The target was the cell division protein SepF from Actinomycetes.

Target sequence: MADPRSFSDADARTSPADPLTPRPNPSMIKTLHPRDYNEALFVGHYYREGLPVIMDLTGLTDADAKPLVDFAAGLVLGLRGDMDRVAHKVFLLVPPGVVIDGALS

Starting antibody Fv, numbered sequentially along each chain: VH: EVQLVQSGAEVKKPGSSVKVSCKASGGKFEDFYISWVRQAPGQGLEWMGGILVFFNSANYAQKFQGRVTITADESTSTAYMELSSLRSEDTAVYYCARLPTPYFRLRNAPASWGQGTLVTVSS VL: NFMLTQPHSVSESPGKTVTISCTRSSGSIIANYKYWYQQRPGSAPTTVIYRDDKRPSGVPDRFSGSIDSSSNSASLTISGLKTEDEADYYCQSYDISLSAYVFGGGTKLTVL

Modelled complex:
């Protein structure tokens, strides 16, 4: 049940929930394809908001990917989260307190 | 579980080089950061450098820059440390270790250490 | 660039509690996880605490780790000391700016 993000406007249109219930909030994993360090700042943005982030670097050479992986490593270390590789040059950044069950297949 | 098995003890003359191997089994070697840590007699643990296998990227402690070379061979799951221009103060036990790293969370396993390789430099 | 400082030696009697400190020289102790290793003579180090306060399987619960921001230090506490706990103990962390591992100088624990 994941609506791919239409994320932004859909979210903005949602009324503040109410007393009905604790709102079920769908878990969202943000997938990004940064090509350079400037675009990696978006990885930092979403990760700091508490979202798991998939950083897909498959379009980059190893030389271009490594600085972005170093950035991600520093980010997760500083926030006490974790990072894992889920496929070749595809990395999952996990915020603190989040559990990703059976993350790899 | 990850196991690291190192090559045997060596006796070397000053000015020569030594190359120690560290064969890994268990886990995915390409995701390891293999460190080399030495311990001189009666002394503490001293990090020399390590290699992030995925990127074939080695990092060295400043003290050893220029004398140490760390490499990895994915086809044999083996890391190597070569120390050149040996001196008597290089007499030590040399350990390889897969230390926890922020790069890959790989099951959150505690560190794995090799058994150590005694290198004696006699002059 | 930071250093981790440990006392050179500590001693205590069986059954008692000992605490080994690990003080970070610059930057905050909470910035990076701390790890603790036990090394008995003639053996490779083994992990007794990882990620500040977690024990690997097989490590007794009398071993505990903690972090104290006010003193900028980590501690390994061993309660109910046994003679088999006599060993050298090292704290360790990671310096992301240098992609380097940092070890404390080690503490020799004597159980008398």
């Amino acid at each position: 049940m994941a609506d791919p993000r239409s994320f932004s406007d859909a979210d903005a249109r949602t009324s503040p929930a109410d007393p009905l219930t604790p709102r079920p909030n769908p878990s969202m994993i943000k997938t990004l394809h940064p090509r350079d360090y400037n675009e990696a700042l978006f990885v930092g943005h979403y990760y700091r908001e508490g979202l798991p982030v998939i950083m897909d670097l498959t379009g980059l050479t190893d030389a271009d990917a490594k600085p972005l992986v170093d950035f991600a490593a520093g980010l997760v270390l500083g926030l006490r989260g974790d990072m894992d590789r889920v496929a070749h040059k595809v990395f999952l950044l996990v915020p603190p307190g989040v559990v990703i069950d059976g993350a790899l297949s | 579980e990850v196991q690291l098995v190192q090559s045997g003890a060596e006796v070397k003359k000053p000015g020569s080089s030594v190359k120690v191997s560290c064969k890994a089994s268990g886990g995915k070697f390409e995701d390891f950061y293999i460190s080399w840590v030495r311990q001189a007699p009666g002394q503490g643990l001293e990090w020399m450098g390590g290699i992030l296998v995925f990127f074939n990227s080695a990092n060295y402690a400043q003290k050893f820059q220029g004398r140490v070379t760390i490499t990895a061979d994915e086809s044999t799951s083996t890391a190597y440390m070569e120390l050149s221009s040996l001196r008597s103060e290089d007499t030590a036990v040399y350990y390889c270790a897969r230390l926890p790293t922020p790069y890959f969370r790989l099951r959150n396993a505690p560190a794995s250490w090799g058994q150590g390789t005694l290198v004696t430099v006699s002059s | 660039n930071f250093m981790l400082t440990q006392p050179h030696s500590v001693s205590e009697s069986p059954g008692k509690t000992v605490t080994i400190s690990c003080t970070r020289s610059s930057g905050s102790i909470i910035a990076n996880y701390k790890y603790w290793y036990q090394q008995r003579p003639g053996s490779a180090p083994t992990t007794v605490i990882y990620r500040d306060d977690k024990r690997p399987s097989g490590v007794p619960d009398r071993f505990s780790g903690s972090i104290d921001s006010s003193s900028n230090s980590a501690s390994l506490t061993i309660s109910g000391l046994k003679t088999e706990d006599e060993a050298d103990y090292y704290c360790q962390s990671y310096d992301i700016s240098l992609s380097a591992y940092v070890f404390g100088g080690g503490t020799k624990l004597t159980v008398l």

All structures and binding effects described here were computed predictions, not measurements.

## Trial 1: heavy p.Phe54Leu

Of the starting design, which served as the first reference, and the heavy p.Phe54Leu variant, neither was predicted to be the better binder. In CDR-H2, Phe54 had rested against target Arg85, His88 and Lys89. Leucine kept Arg85 and exchanged the others for target Phe91, while light Tyr33 replaced light Ile96 against target Leu77. A sizeable aliphatic side chain could apparently stand in for the ring. The reference was unchanged.

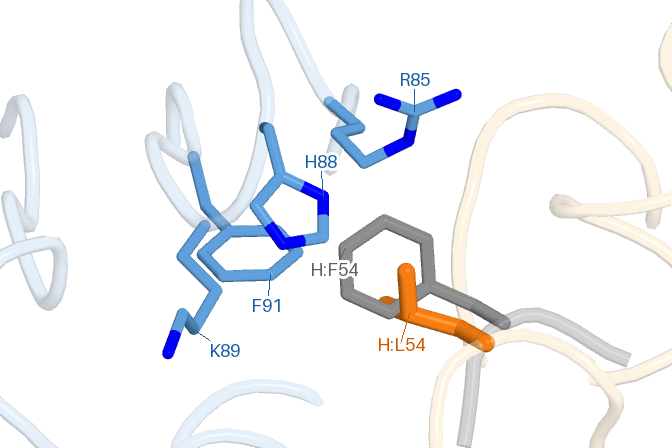
Heavy p.Phe54Leu, with the old side chain in gray, the new one in orange, and target Arg85, His88, Lys89 and Phe91 in blue. These views use one predicted model apiece and draw its polar contacts as dashes; only those that persist from model to model count as bonds in the text.

## Trial 2: light p.Tyr33Arg

The predicted affinity conferred by light p.Tyr33Arg, in CDR-L1, roughly equaled that of the reference. Both residues lay against target Arg80 and hydrogen-bonded to its backbone. Arginine also brought a positive charge close to that of Arg80, but the preserved contacts may have made this tolerable. Tyrosine was retained.

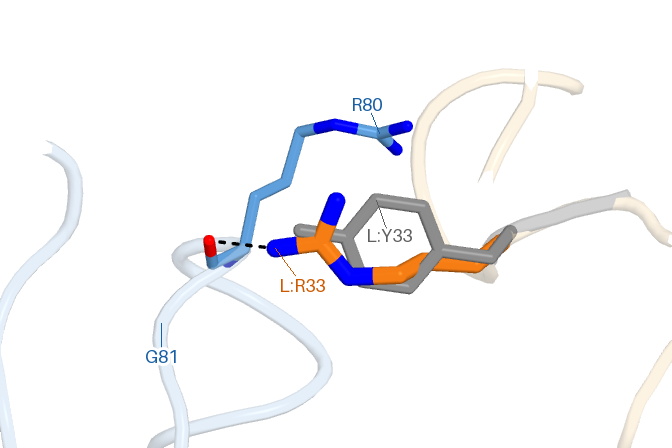
Light p.Tyr33Arg with target Arg80 and Gly81.

## Trial 3: light p.Asn32Ser

As far as predicted binding went, light p.Asn32Ser was beneficial. This CDR-L1 asparagine had leaned on target Leu77, whereas serine only grazed Leu77 and Arg80. The neighboring light Tyr33 gained contact with Leu77, so shortening the polar side chain may have let an aromatic ring, a more suitable partner for leucine, settle against it. The variant became the reference.

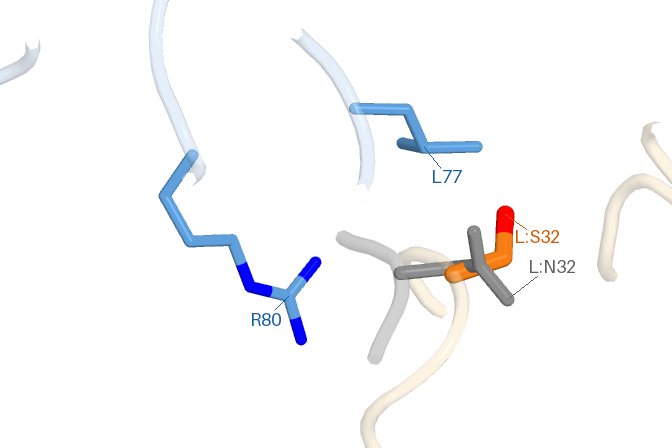
Light p.Asn32Ser with target Leu77 and Arg80.

## Trial 4: heavy p.Phe55Asn

Modeling suggested that, upon heavy p.Phe55Asn, the binder lost a great deal of affinity. The CDR-H2 ring had covered Asp62, Ala65, Lys66 and Val69 on a helical face of the target. The variant could not be placed reliably, so its contacts were unknown. A small polar amide was probably a poor match for the nonpolar parts of that face. The substitution was dropped.

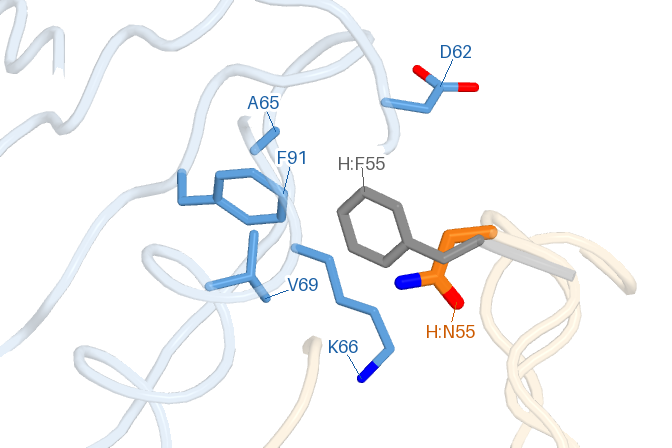
Heavy p.Phe55Asn with target Asp62, Ala65, Lys66, Val69 and Phe91.

## Trial 5: light p.Ile96Phe

Between the reference and the light p.Ile96Phe variant, the better predicted binder was the reference. Ile96, in CDR-L3, had sat against target Ala73 and Gly74. Phenylalanine touched Gly74 and Leu77 but not Ala73, and heavy Pro102 lost its contacts with target Ala73 and Leu77. The ring may have fitted this shallow helical surface poorly and displaced CDR-H3. Isoleucine stayed.

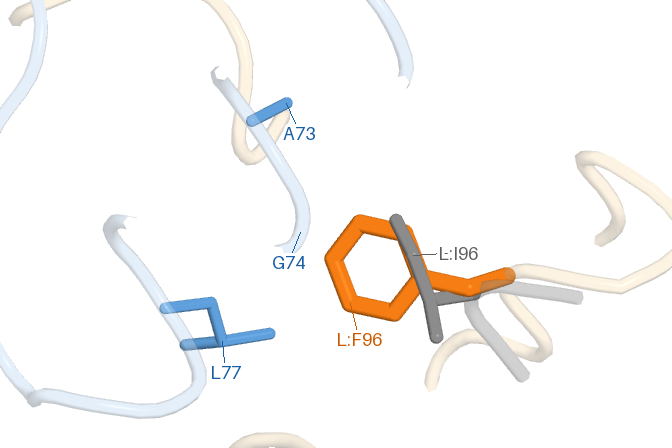
Light p.Ile96Phe with target Ala73, Gly74 and Leu77.

## Trial 6: light p.Ser99Lys

The computed affinity with light p.Ser99Lys exceeded that of the reference. Serine at this CDR-L3 position had made no lasting contact with the target. Lysine reached target Asp70 and formed a salt bridge, which plausibly outweighed repulsion from target Lys66 nearby. Meanwhile, target Asp82 lost its salt bridge to light Arg51 and gained hydrogen bonds from the backbone of heavy Leu106 and Arg107. The substitution joined light Ser32 in the reference.

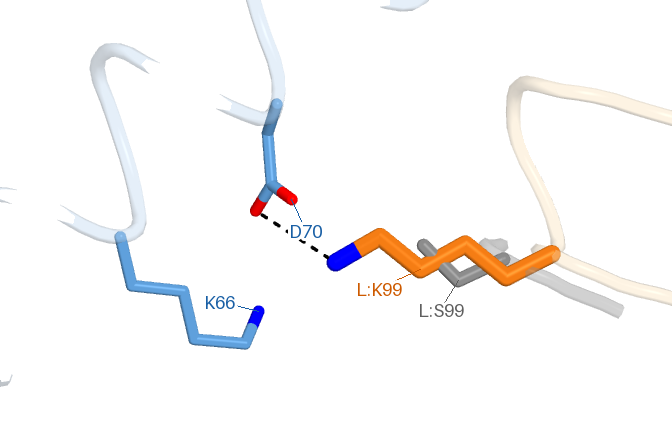
Light p.Ser99Lys with target Lys66 and Asp70.

## Trial 7: light p.Ile96Leu

For modeled binding, light p.Ile96Leu was detrimental. In the current reference, the isoleucine contacted target Ala73, Gly74 and Leu77. Leucine missed Ala73, and the backbone of heavy Leu106 no longer bonded to target Asp82. Because these side chains are isomers, the result pointed to shape, and perhaps reach toward Ala73, more than to hydrophobicity. The reference stood.

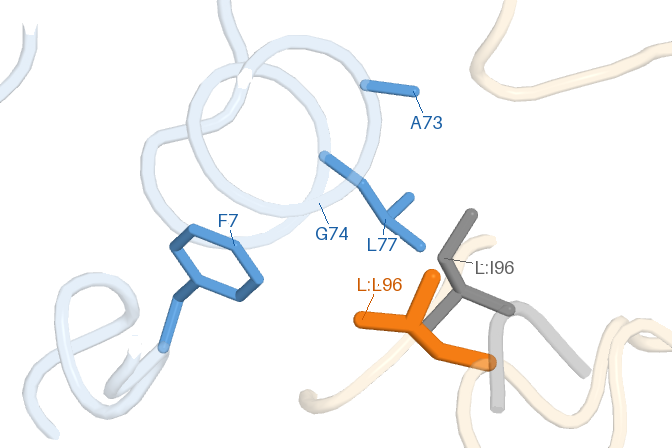
Light p.Ile96Leu with target Phe7, Ala73, Gly74 and Leu77.

## Trial 8: heavy p.Arg105Tyr

With heavy p.Arg105Tyr, in CDR-H3, the binder was predicted to lose affinity. Arginine had made a main-chain hydrogen bond with target Met83, a salt bridge with target Asp84 and a hydrogen bond to the backbone of target Ala103. Tyrosine merely brushed Met83 and Asp84. Heavy Leu106 and Arg107 lost their backbone bonds to target Asp82, and light Ile96 left target Ala73, although light Arg51 regained its bridge to Asp82. The bulky ring may have pried the loop away from the target strand. The variant was set aside.

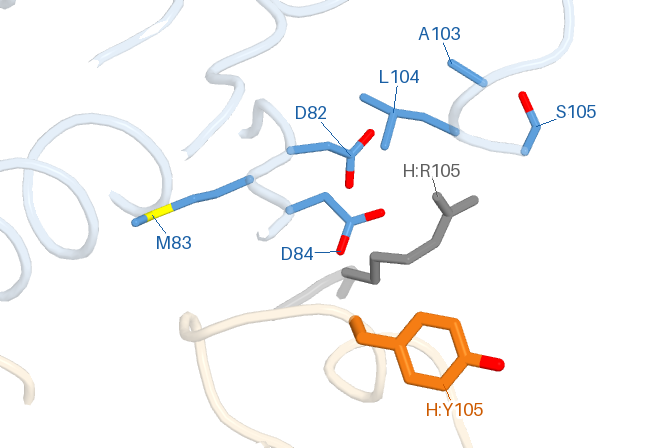
Heavy p.Arg105Tyr with target Asp82, Met83, Asp84, Ala103, Leu104 and Ser105.

## Trial 9: heavy p.Tyr103Val

Of the reference and the heavy p.Tyr103Val variant, the reference was by far the better predicted binder. This CDR-H3 tyrosine had lain across target Val69, Asp70 and Ala73 and hydrogen-bonded to Asp70. With valine, modeling gave no dependable arrangement of the complex. The short side chain lacked both the ring's reach and the hydroxyl, and either loss could have mattered. Tyrosine was kept.

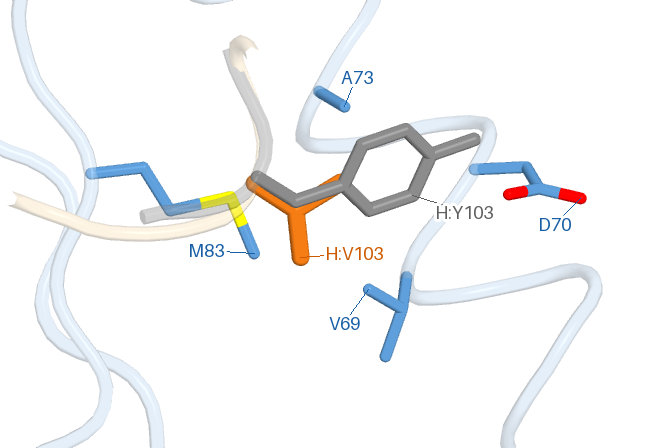
Heavy p.Tyr103Val with target Val69, Asp70, Ala73 and Met83.

## Trial 10: heavy p.Ser57Thr

The affinity expected from heavy p.Ser57Thr trailed that of the reference. Serine and threonine both touched target Lys66 from CDR-H2, so the local contacts did not explain the result. Farther away, the backbone bonds from heavy Leu106 and Arg107 to target Asp82 disappeared, possibly because the added methyl group shifted the fit. The substitution was not adopted.

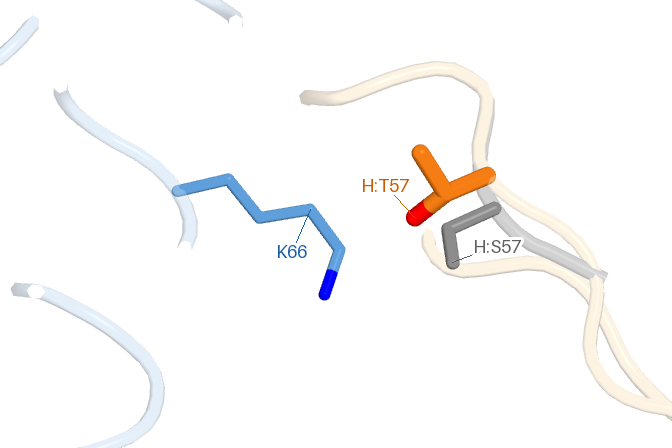
Heavy p.Ser57Thr with target Lys66.

## Trial 11: heavy p.Ser57Arg

In terms of predicted binding, heavy p.Ser57Arg was strongly detrimental. Serine had fitted against target Lys66, but the arginine variant had no trustworthy placement. Taken with the threonine result, this suggested limited room at the position, perhaps compounded here by a positive charge next to the lysine. Serine remained.

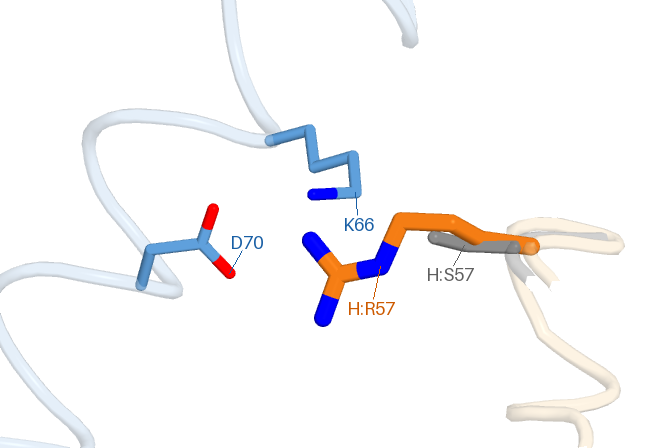
Heavy p.Ser57Arg, overlaid on the reference's pose, with target Lys66 and Asp70.

## Trial 12: heavy p.Phe54Ser

Modeling indicated that heavy p.Phe54Ser cost the binder much of its affinity. In this reference, the ring contacted target Arg85, His88, Lys89 and Phe91, whereas serine made no persistent contact. Heavy Phe55 picked up Phe91, but heavy Leu106 lost its bond to target Asp82 and light Ile96 its contact with target Ala73. Since leucine had been tolerated, the position seemed to need hydrophobic bulk more than aromaticity. The reference did not change.

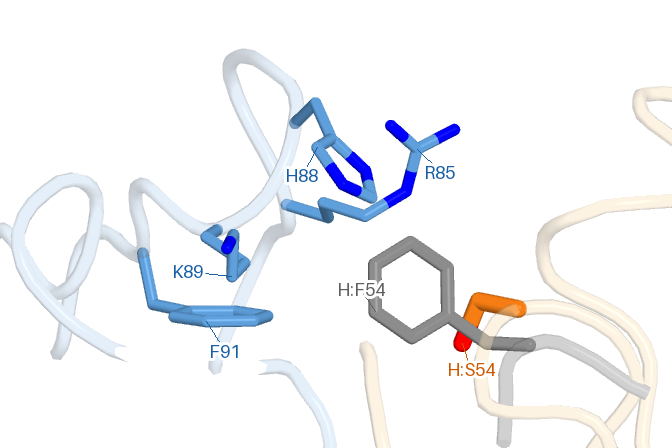
Heavy p.Phe54Ser with target Arg85, His88, Lys89 and Phe91.

## Trial 13: heavy p.Glu30Ser

Compared with the heavy p.Glu30Ser variant, the reference was the better modeled binder. Glu30, in CDR-H1, had lain against target Arg85 and formed a salt bridge with it, while serine offered only a hydrogen bond. Heavy Asp31 also came near the like-charged target Asp84. Light Arg51 regained target Asp82, but heavy Leu106 lost it, and light Ile96 lost target Ala73. The missing charge pair was the simplest explanation, and glutamate was retained.

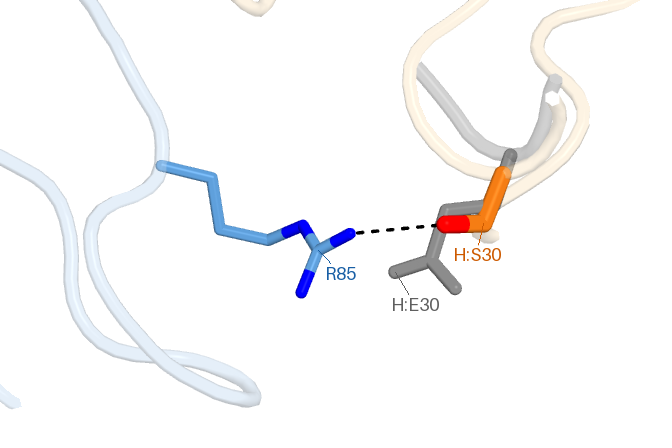
Heavy p.Glu30Ser with target Arg85.

## Trial 14: light p.Ser32Arg

The predicted affinity with light p.Ser32Arg fell far below that of the reference. By this stage the serine rested on target Leu77, and no reliable complex emerged with arginine. The preference for serine over both asparagine and arginine suggested a tight space, and repulsion from target Arg80 may have added to the cost. The substitution was discarded.

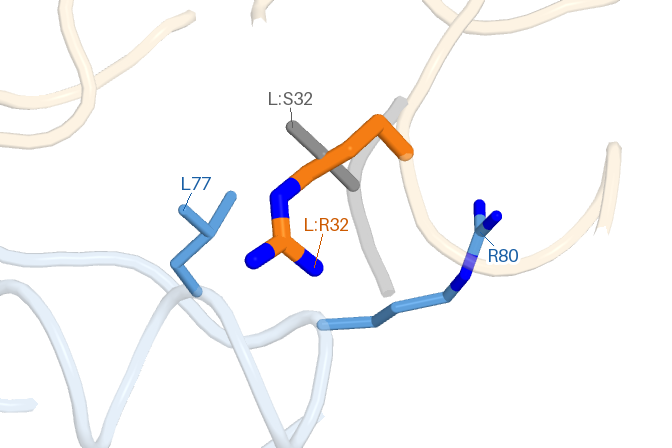
Light p.Ser32Arg with target Leu77 and Arg80.

## Trial 15: light p.Ile96His

As far as computed binding went, light p.Ile96His was beneficial. Histidine gave up isoleucine's contact with target Leu77, kept Ala73 and Gly74, and added hydrogen bonds to the backbone of target Asp70 and Gly74. Small residues leave a helix backbone accessible, which may have suited a polar ring. Unlike phenylalanine and leucine, histidine also stayed against Ala73. The gain came despite the loss of the backbone bonds from heavy Leu106 and Arg107 to target Asp82. This variant became the reference.

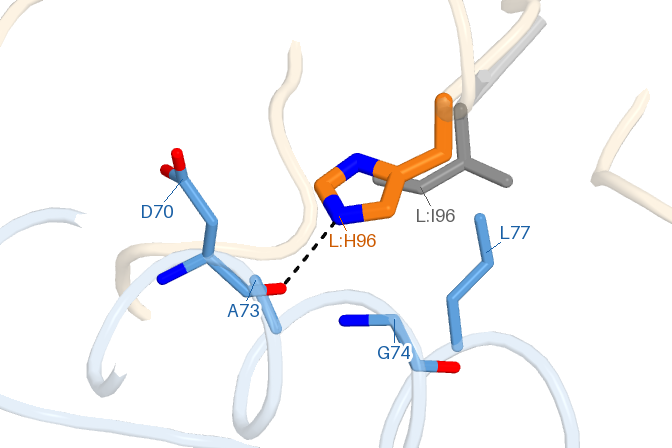
Light p.Ile96His with target Asp70, Ala73, Gly74 and Leu77.

## Trial 16: heavy p.Tyr103Ile

Upon heavy p.Tyr103Ile, the modeled affinity dropped steeply. Tyrosine had still covered target Val69, Asp70 and Ala73 and bonded to Asp70, whereas the variant's position on the target was uncertain. Like valine, isoleucine is branched and nonpolar, so hydrophobicity alone seemed unable to replace a long aromatic side chain with a polar tip. Tyrosine again stayed.

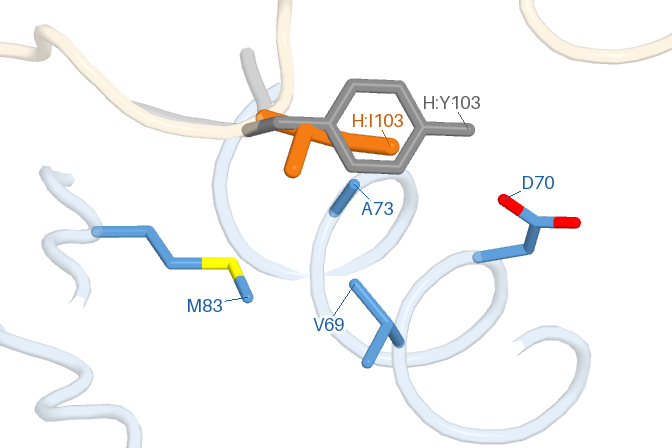
Heavy p.Tyr103Ile with target Val69, Asp70, Ala73 and Met83.

## Trial 17: heavy p.Arg105Ser

Of the reference and the heavy p.Arg105Ser variant, neither was clearly the better predicted binder. Serine lost the salt bridge to target Asp84 but kept the main-chain bond with Met83, and added hydrogen bonds to target Asp82 and the Met83 backbone. Heavy Leu106 settled along target Asp82 to Asp84, while heavy Ser57 left target Lys66. Set beside the tyrosine result, this suggested that close pairing with the strand mattered more than charge. The reference kept arginine.

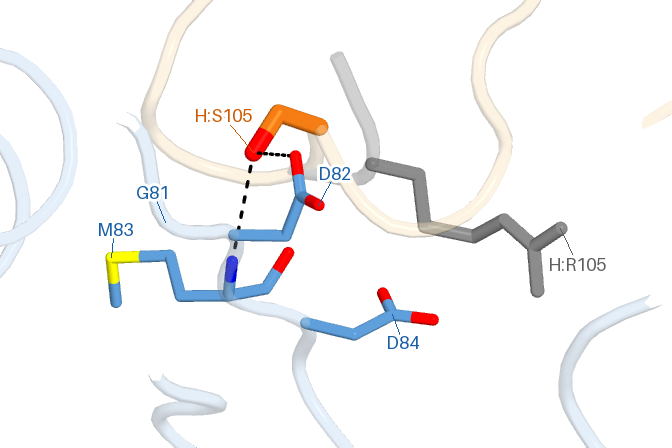
Heavy p.Arg105Ser with target Gly81, Asp82, Met83 and Asp84.

## Trial 18: heavy p.Asp31Tyr

The computed affinity conferred by heavy p.Asp31Tyr trailed that of the reference by a wide margin. This CDR-H1 aspartate had formed a salt bridge with target Arg85. Tyrosine lay against Arg85 and hydrogen-bonded to it, but carried no charge. Heavy Glu30 lost its close packing on Arg85, heavy Lys28 no longer sat near that residue, and heavy Phe54 lost target His88. Both the missing charge and the added bulk may have contributed. The substitution was not carried forward.

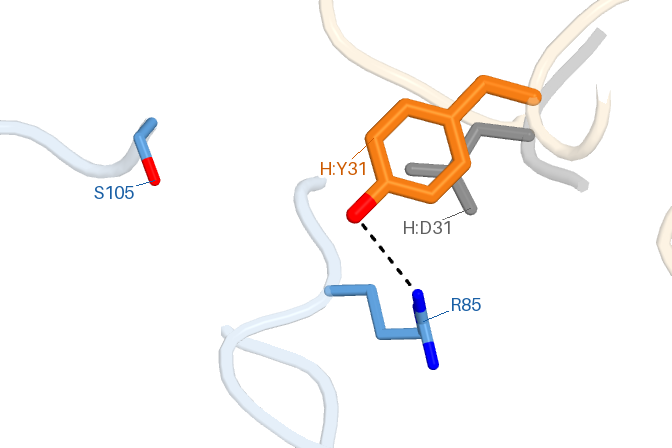
Heavy p.Asp31Tyr with target Arg85 and Ser105.

## The resulting design

The best design combined light p.Asn32Ser, p.Ser99Lys and p.Ile96His with an unchanged heavy chain. It was predicted to bind far better than the starting design, and its interface was modeled with confidence.

Final sequence: VH: EVQLVQSGAEVKKPGSSVKVSCKASGGKFEDFYISWVRQAPGQGLEWMGGILVFFNSANYAQKFQGRVTITADESTSTAYMELSSLRSEDTAVYYCARLPTPYFRLRNAPASWGQGTLVTVSS VL: NFMLTQPHSVSESPGKTVTISCTRSSGSIIASYKYWYQQRPGSAPTTVIYRDDKRPSGVPDRFSGSIDSSSNSASLTISGLKTEDEADYYCQSYDHSLKAYVFGGGTKLTVL

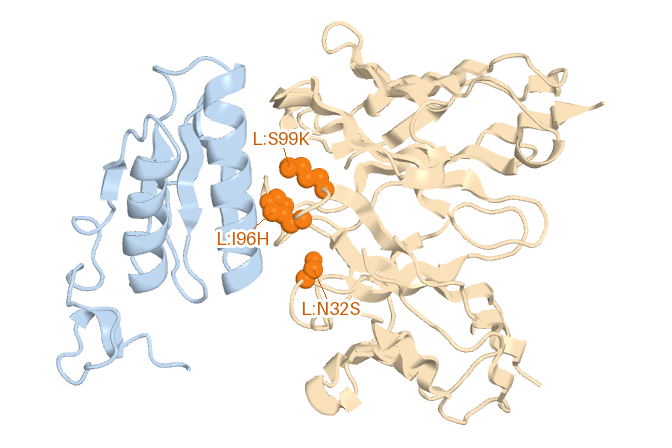
The whole final complex, with the target in pale blue, the binder in pale orange and the side chains that differ from the start as orange spheres.

## What the predictions favored

On the target's helical surface from Asp62 to Leu77, the predictions favored aromatic cover from heavy Phe55 and Tyr103, with the tyrosine also bonding to target Asp70. The gains all arose along this surface, from a small residue at light 32, a lysine at light 99 that reached target Asp70, and a histidine at light 96 that bonded to the helix backbone.

Around target Arg85, they favored acidic side chains at heavy 30 and 31 and a substantial hydrophobic one, phenylalanine or leucine, at heavy 54. At heavy 105, either arginine or serine preserved main-chain pairing with target Met83. Light 33 accepted tyrosine or arginine beside target Arg80. Other residues in the final interface, including heavy Pro102, Phe104 and Arg107 and light Arg51, were never varied, so their importance remained untested.

The changes to avoid, according to the predictions, were small polar residues at heavy 54 or 55, branched aliphatic residues at heavy 103, and neutral replacements for the acids facing target Arg85. Added bulk at heavy 57 or light 32 was also disfavored, especially arginine near the target's own positive charges, as were tyrosine at heavy 105 and leucine or phenylalanine at light 96.